The target is a bacterial Fe-S hydro-lyase tartrate dehydratase beta-type catalytic domain-containing protein.

Target sequence: MNPKKIYTPLDKETILSLNAGDKVFLSGVVYTLRDAAHKRLVELYDSHCPTKGKEEKNLLDISGQIVYYTGLTPLLQNGHSGAAGPTTSIRMDKYTPRLLDAGMVGMIGKGPRGLDVVRSIRDHQSIYFVTVGGAGAFLAQRIKKVEIVAFEDLGCEAVYRLSVEDFPLWVGVDSRGKTMWDTMLG

Starting minibinder sequence: QEYEETMEELEELAEESDEEGAMLIQMMMDFLRFLREYIGIDLDAEILERIMEKYMEMIERYQ

A model of the two together, with the target as the first chain:
């Protein structure tokens, strides 16, 4: 069975068609957010109206976007990969419902999510993909362009826009709130 | 301890596997960590074996 190829921006038809446990290859644009960037973005959203021009210049808009829970380091020549795989997604759970409210449509991380996030994913008809931290060099080959777009002072935890090609993912939580782990305990 | 021995064996297996196989093994390890550390389940040998069997069944769907 060949994995489904999907392209950003993900439309609702595509999101609704994916089932927990499916393997996909993602091409297009994703944004990196780790712990510090999540905290700052949620604080900014909570304190501002993001539709005004002044706030628009200073505020990242994640509506319609996929967020990848990673920091970036550059690849080093000859065998010392600087690419970081995703961090443990459950650490972002406290921020996730707020970002889904703001229009985030998908997430990429590692490991399961807590029940509140699974319900929020279902309620927003969004999607959570998983990949792995130990495959950083492999994943780095699928990243074709890197642009810093926000929170430059955070260094490797700054927000980067990535262009990816055939980035390997599994659906961890689908838009119905089913998870790839639901049957693992019997 | 069974859990720590199992995690070490999985880590070694991932190192011996191709890239996709290593990714799948690491995803299983992430789930086991979630169960132990976040949910608080005692992962004895029987539970570990059952989880690994179910995970392998899921993987077969991607052939």
């Amino acid at each position: 069975m060949n994995p489904k190829k999907i392209y950003t921006p993900l439309d609702k038809e595509t999101i609704l068609s994916l089932n927990a446990g499916d393997k996909v290859f993602l091409s297009g644009v994703v944004y990196t957010l780790r712990d510090a960037a999540h905290k700052r973005l949620v604080e900014l959203y909570d304190s501002h109206c993001p539709t005004k021009g002044k706030e628009e210049k200073n505020l990242l808009d994640i509506s319609g976007q996929i967020v990848y829970y990673t920091g970036l380091t550059p690849l080093l020549q000859n065998g010392h990969s600087g690419a970081a795989g995703p961090t443990t997604s459950i650490r972002m759970d406290k921020y996730t419902p707020r970002l889904l409210d703001a229009g985030m449509v998908g997430m990429i991380g590692k490991g399961p999510r807590g029940l509140d996030v699974v319900r929020s994913i279902r309620d927003h008809q969004s999607i959570y993909f998983v990949t792995v931290g130990g495959a950083g060099a492999f994943l780095a080959q699928r990243i074709k362009k890197v642009e810093i777009v926000a929170f430059e002072d955070l260094g490797c935890e700054a927000v980067y826009r990535l262009s990816v090609e055939d980035f390997p993912l599994w659906v961890g939580v689908d838009s119905r709130g089913k998870t790839m782990w639901d049957t693992m305990l019997g | 301890q069974e859990y720590e021995e199992t995690m070490e064996e999985l880590e070694e297996l991932a190192e011996e596997s191709d890239e996709e196989g290593a990714m799948l093994i690491q995803m299983m390890m992430d789930f086991l960590r979630f169960l132990r550390e976040y949910i608080g389940i005692d992962l004895d040998a029987e539970i570990l074996e059952r989880i690994m069997e179910k995970y392998m069944e899921m993987i077969e769907r991607y052939q």

Every structure and binding effect described here is a computed prediction, not a measurement.

## Candidate 1

M23L alters the binder's second helix, where Met23 lies against the target's Val132, Phe138, Pro168 and Trp170. On the third helix, M58Y replaces a methionine touching target Met180 and Met184, and R61Y an arginine that grazes target Met1 and Ala20.

The variant's predicted grip is looser than before, so the starting design remains the template. No reliable bound arrangement emerges. Flexible methionines may fit these hydrophobic patches better, but the edits cannot be separated.

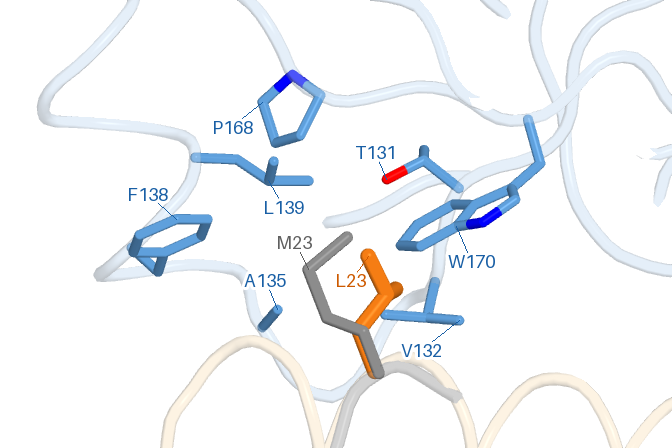
M23L overlaid on the earlier pose, with the old side chain gray, the new one orange, and target residues including Val132, Phe138 and Trp170 blue. Dashes in these pictures mark polar contacts in a single prediction; only those that persist from model to model count as bonds in the text.

## Candidate 2

E20L removes a salt bridge to target Lys23, and F31K replaces a ring lying against target Pro112, Trp181 and Met184. Y62F alters a tyrosine that hydrogen-bonds to the target backbone at Gly21 and Asp22.

The result is a predicted affinity loss, and the template stands. The binder's placement is uncertain. A charge among hydrophobic residues is a plausible cause, as is the missing salt bridge.

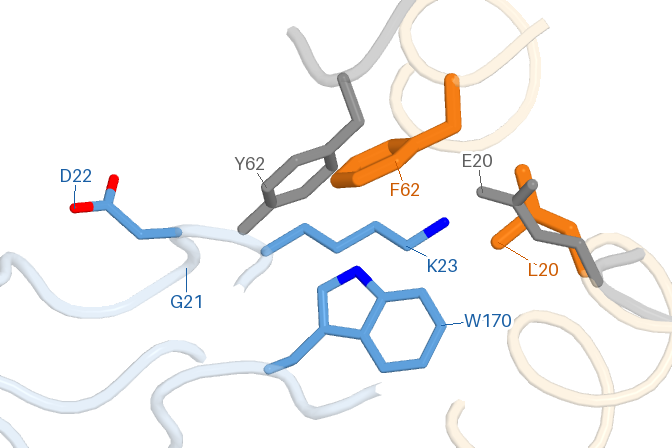
Y62F and E20L overlaid on the earlier pose, with target Gly21, Asp22, Lys23 and Trp170.

## Candidate 3

E19I replaces a glutamate resting on target Phe138. E60K changes a residue with no lasting target contact, and Y62S removes the tyrosine bonded to target Gly21 and Asp22.

Together the edits greatly boost predicted affinity, and all three enter the template. Binder Ile19 still meets target Phe138, Lys60 stays off the interface, and Ser62 only brushes target Met1. Binder Met23 loses contact with target Pro168. A hydrocarbon side chain probably suits the Phe138 ring better than a carboxylate, although E19I is not isolated here.

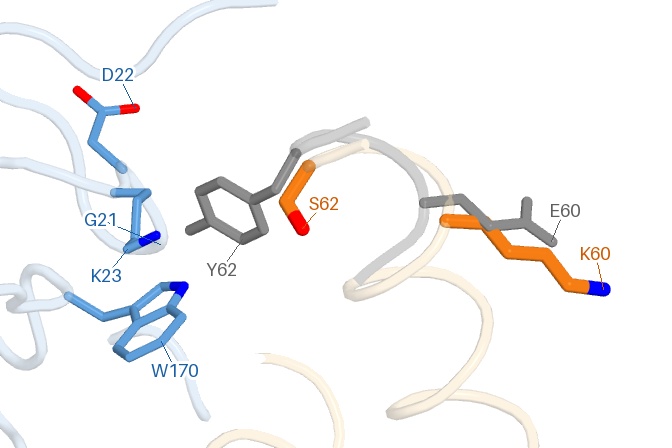
Y62S and E60K, with target Gly21, Asp22, Lys23 and Trp170.

## Candidate 4

F31A removes the ring that meets target Pro112, Trp181 and Met184. Y38F takes the hydroxyl from a tyrosine leaning on target Ile90.

The modelled grip is far looser, and neither edit is kept. The complex cannot be placed with confidence. Position 38 retains its ring, so the likelier cause is the space that alanine leaves unfilled.

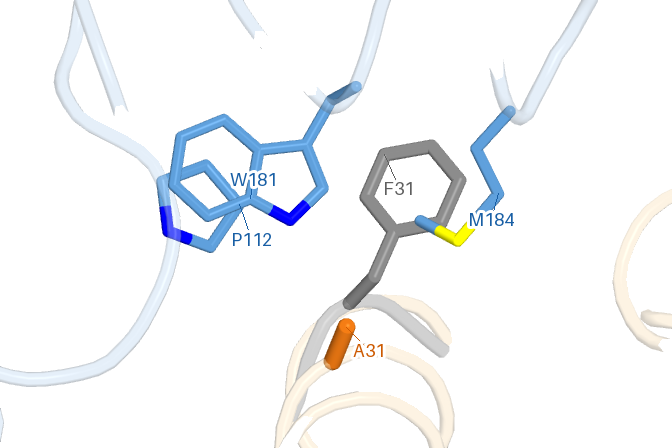
F31A beside target Pro112, Trp181 and Met184.

## Candidate 5

F31R alone changes the same phenylalanine, in its seat against target Pro112, Trp181 and Met184.

This gives a large predicted affinity loss, leaving the template unchanged. There is no dependable structure to inspect, but the effect belongs to this position. Arginine has ample bulk, so the trouble probably lies in its shape and the cost of stripping water from its charge.

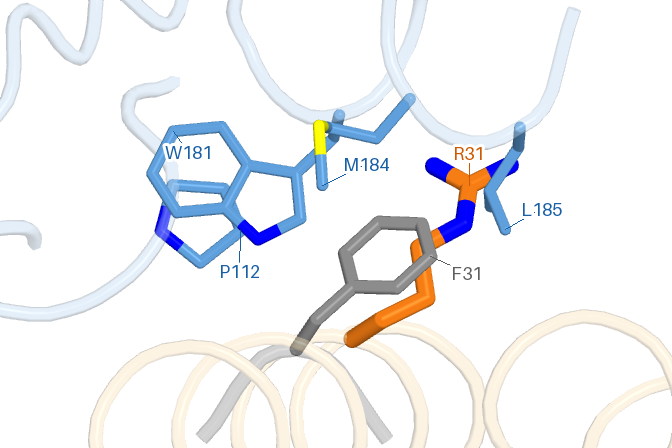
F31R among target Pro112, Trp181, Met184 and Leu185.

## Candidate 6

F34W enlarges a ring that touches target Ile90 and Pro112. K54R replaces a lysine lying along target Met184.

The pair leaves predicted affinity about where it was and is not carried forward. Binder Trp34 keeps target Pro112 but loses Ile90. Binder Arg54 retains target Met184 and adds hydrogen bonds to the backbone of Thr183 and Gly186. A gain may offset a loss, or neither edit may matter much.

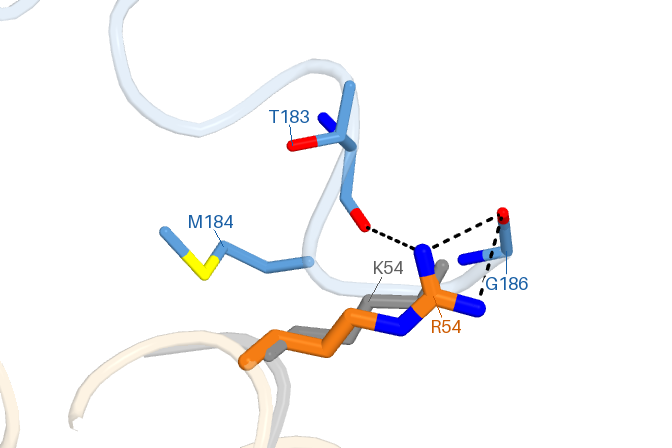
K54R with target Thr183, Met184 and Gly186.

## Candidate 7

I19L reshapes the side chain on target Phe138, R50S shortens an arginine that skims target Met184 and Leu185, and K54M neutralizes the lysine beside Met184.

The computed grip is much weaker, so the template holds. No trustworthy binding geometry results. Losing two long, basic side chains near the target's C-terminus may hurt, but the altered branching at binder position 19 could also contribute.

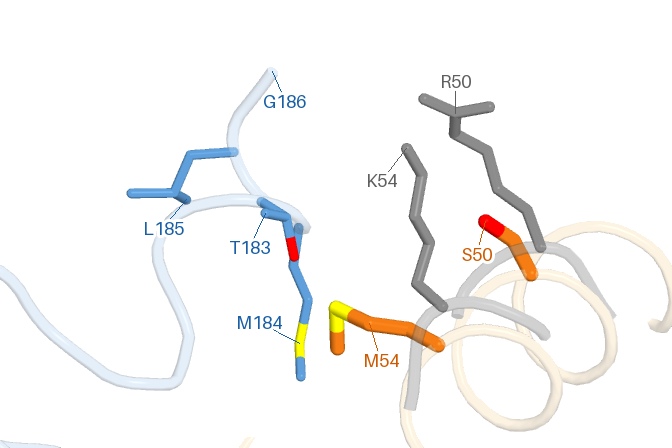
K54M and R50S near target Thr183, Met184, Leu185 and Gly186.

## Candidate 8

Q26L replaces a glutamine that sits against target Val132 and Gly134 and hydrogen-bonds to the Gly134 backbone. L35M changes a leucine touching target Leu185.

Predicted affinity falls sharply, and both edits are dropped. The new side chains keep those neighbours, but the hydrogen bond disappears, and binder Met23 trades target Ala135 for Pro168. Leucine may cover a polar backbone group without offering it a partner.

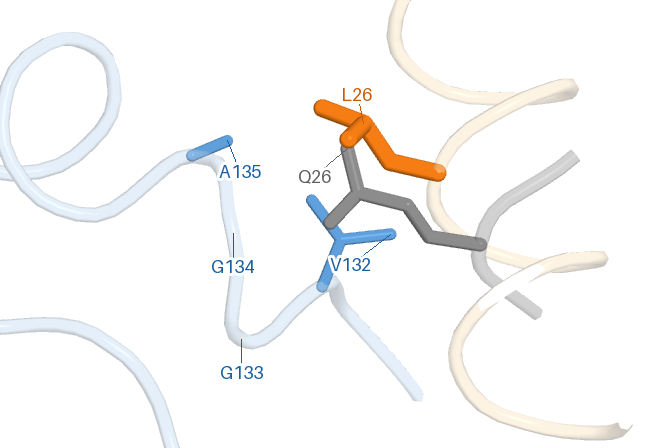
Q26L against target Val132, Gly133, Gly134 and Ala135.

## Candidate 9

Q26T shortens the glutamine bonded to target Gly134, again with L35M at the leucine beside target Leu185.

These edits compromise predicted affinity, and the template stays. Binder Thr26 touches only target Val132, Met35 keeps target Leu185, and binder Met23 makes the same trade as before. With L35M shared, the milder loss suggests that threonine is better tolerated than leucine, though apparently too short to reach the backbone.

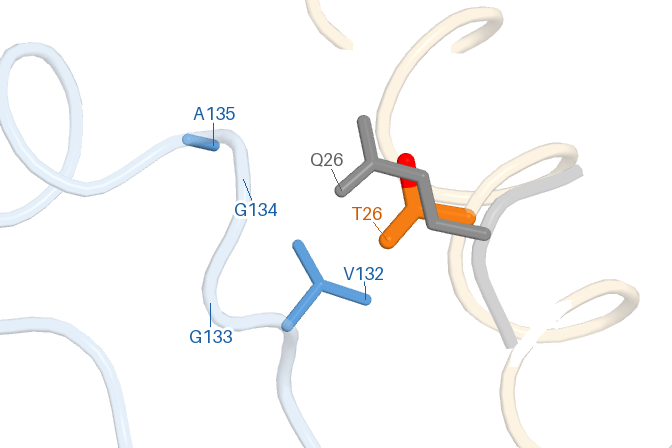
Q26T beside the target loop from Val132 to Ala135.

## Candidate 10

I19E returns the isoleucine on target Phe138 to glutamate. Q26E puts a charge in place of the glutamine contacting target Val132 and Gly134.

The variant is expected to grip more loosely and is set aside. Binder Glu19 still touches target Phe138. Binder Glu26 keeps the hydrogen bond to target Gly134 but loses its packing, and binder Met23 loses target Ala135. The decline fits a hydrophobic preference at position 19, though either edit could be responsible.

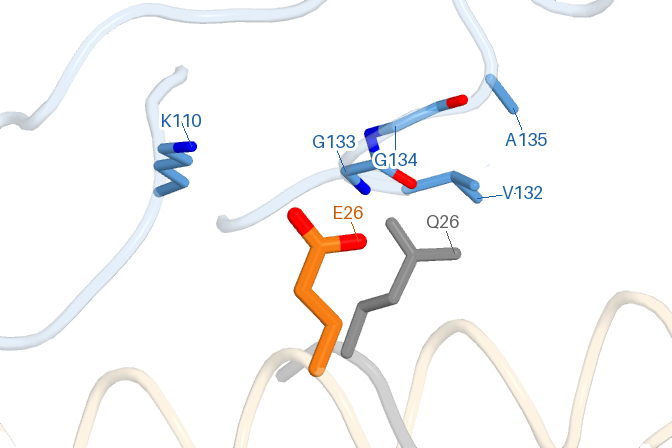
Q26E with target Lys110 and the loop from Val132 to Ala135.

## Candidate 11

F31M exchanges the ring against target Pro112, Trp181 and Met184 for a flexible chain. M58I replaces the methionine touching target Met180 and Met184.

A large predicted affinity loss follows, and the template is retained. The docking is too uncertain to read contacts from. Both replacements are hydrophobic, which suggests that shape matters too at one or both sites.

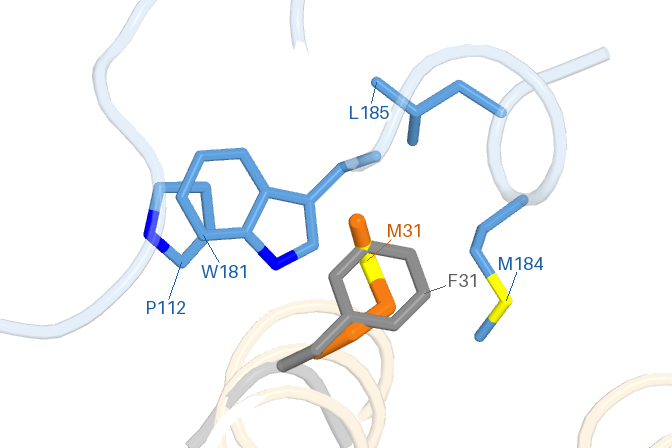
F31M with target Pro112, Trp181, Met184 and Leu185.

## Candidate 12

M23L changes a methionine that now contacts target Val132, Ala135 and Trp170. F31I removes the ring on target Pro112, Trp181 and Met184, and F34L the ring on target Ile90 and Pro112.

The combination severely weakens predicted affinity and is discarded. No convincing complex forms in the prediction. Smaller, branched side chains probably cannot reproduce the broad surfaces of the rings, though no single edit can be blamed.

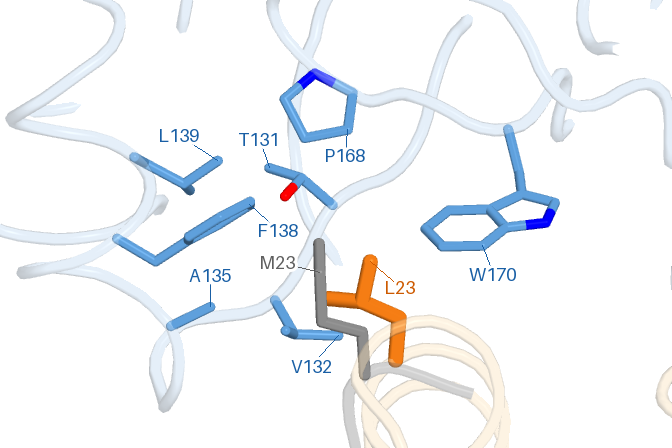
M23L overlaid on the earlier pose, near target Val132, Ala135, Phe138 and Trp170.

## Candidate 13

E20Y replaces the glutamate that forms a salt bridge with target Lys23 and rests against Trp170.

The predicted grip is far looser, so the template keeps Glu20. The variant's position on the target is unresolved. The loss of charge pairing is a likely reason, and the bulky ring may also fit poorly.

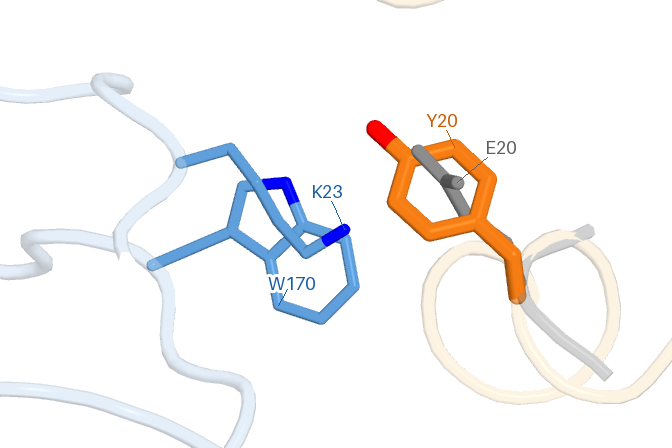
E20Y overlaid on the earlier pose, beside target Lys23 and Trp170.

## Candidate 14

M23Q puts an amide where methionine meets target Val132, Ala135 and Trp170.

The outcome is a steep loss of predicted affinity, and the edit is not kept. New contacts cannot be assigned reliably. Glutamine is about as long as methionine, so its polarity in this hydrophobic patch is the probable problem.

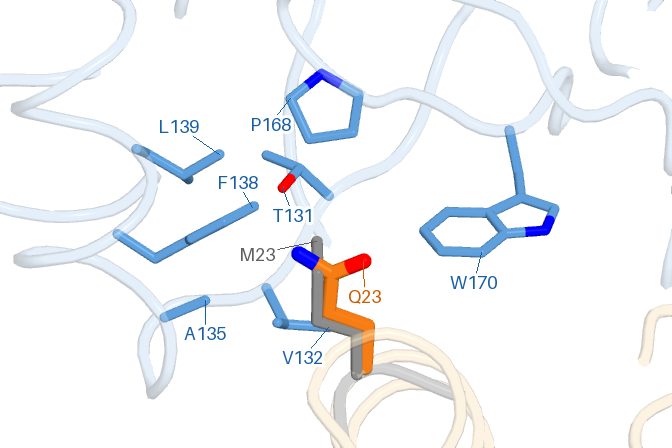
M23Q overlaid on the earlier pose, among target Val132, Ala135, Phe138 and Trp170.

## Candidate 15

K54N replaces the lysine along target Met184 with a short, neutral amide.

The edit boosts predicted affinity and joins the template. Binder Asn54 still touches target Met184 and now hydrogen-bonds to the backbone of Thr183 and Met184. Binder Ile51 gains contact with target Met184, while binder Leu35 loses target Leu185.

A short side chain may secure this backbone with little sacrifice of mobility. The longer Arg54 of candidate 6 also bonds to backbone without a net gain, although F34W clouds that comparison.

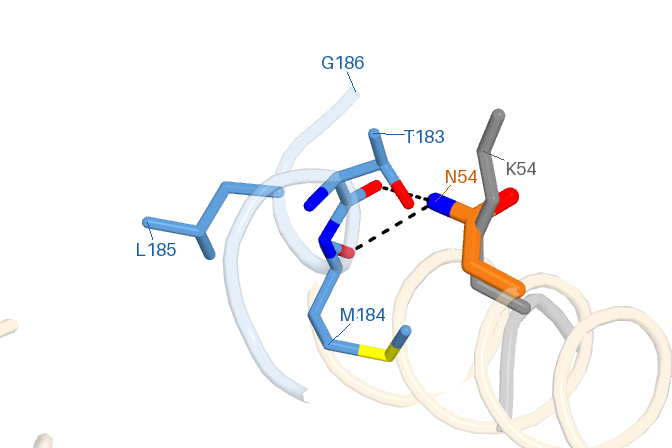
K54N with target Thr183, Met184, Leu185 and Gly186.

## Candidate 16

F34W enlarges the ring on target Ile90 and Pro112. R50F replaces an arginine in light contact with target Met184, Leu185 and Gly186, and I51Y an isoleucine nestled against Met184 and Leu185.

The modelled hold is far weaker, and the template is unchanged. The binder finds no well-defined seat. Since F34W is tolerated alongside K54R, crowding by the new rings at positions 50 and 51 seems the likelier cause.

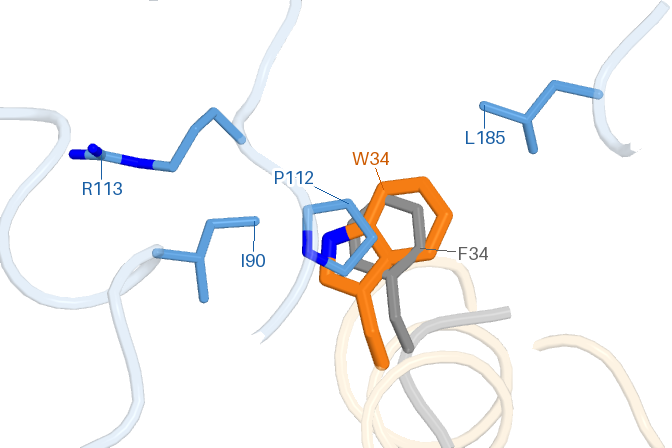
F34W near target Ile90, Pro112, Arg113 and Leu185.

## Candidate 17

D30Y replaces an aspartate that only grazes target Lys110, Gly111, Pro112, Thr131 and Val132.

Predicted affinity drops heavily, so Asp30 stays in the template. Yet binder Tyr30 lies against target Lys110, Gly111 and Pro112 and hydrogen-bonds to Thr88, while binder Leu35 regains target Leu185. These added contacts do not explain the loss. Removing a negative charge near target Lys110 may play a part.

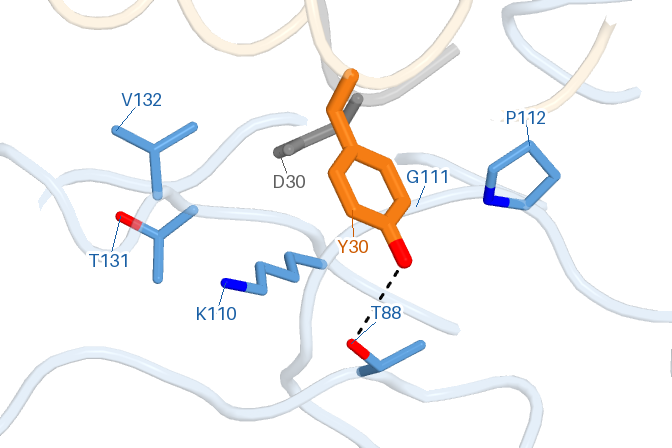
D30Y with target Thr88, Lys110, Gly111 and Pro112.

## Candidate 18

Q26E changes the glutamine that touches target Val132 and bonds to the Gly134 backbone. Y55W enlarges a ring resting on target Met184.

The pair raises predicted affinity and is carried forward. Binder Glu26 keeps target Val132 and hydrogen-bonds to the backbone of both Gly133 and Gly134. Binder Trp55 reaches target Trp181 as well as Met184, while binder Met23 loses a contact with target Phe138.

A carboxylate can accept hydrogen bonds from consecutive backbone NH groups, and an indole covers more hydrophobic surface, so either edit could help. Q26E also appears in the loss of candidate 10, which now points more toward I19E, without proving it.

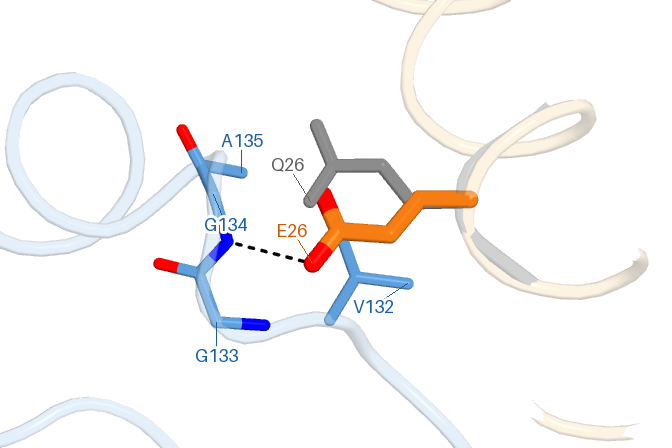
Q26E against target Val132, Gly133, Gly134 and Ala135.

## What the predictions favor

The best design is candidate 18, which carries E19I, Q26E, K54N, Y55W, E60K and Y62S and is predicted to bind far better than the starting design.

Final sequence: QEYEETMEELEELAEESDIEGAMLIEMMMDFLRFLREYIGIDLDAEILERIMENWMEMIKRSQ

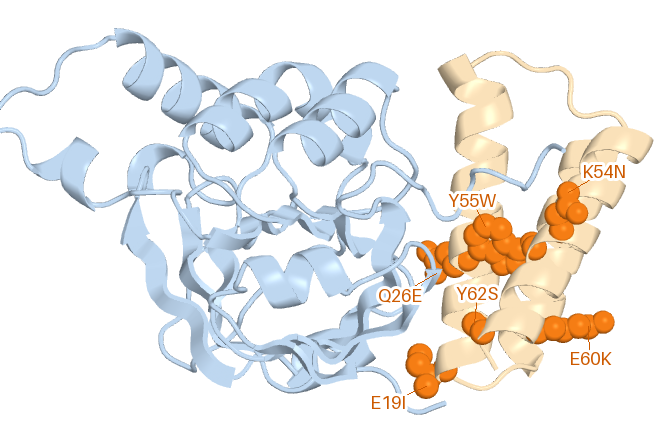
The whole final complex, with the target pale blue, the binder pale orange, and side chains that differ from the start as orange spheres.

The predictions favor a closely fitted hydrophobic face on the binder's second helix. The clearest preferences are for the flexible, nonpolar Met23 against target Val132, Ala135 and Trp170, and the aromatic Phe31 against target Trp181 and Met184. Every candidate that changes either fares worse. Binder Ile19 appears to suit target Phe138, binder Leu24 and Met27 cover target Trp170, and binder Phe34 and Tyr38 extend the face to target Ile90. On the third helix, Ile51, Trp55 and Met58 gather around target Met184, though their separate contributions are untested.

Polar side chains are favored where they meet a specific partner. Binder position 20 prefers an acid for target Lys23, position 26 appears to need an acceptor long enough to reach the target backbone at Gly134, and position 54 does best with a short amide for the backbone of target Thr183 and Met184.

The predictions argue against polar or charged replacements at binder positions 23 and 31, tyrosine in place of the acids at 20 and 30, and probably paired bulky rings at 50 and 51. They favor side chains that match the local shape and polarity of the target, and extra contacts alone are no assurance of a better design.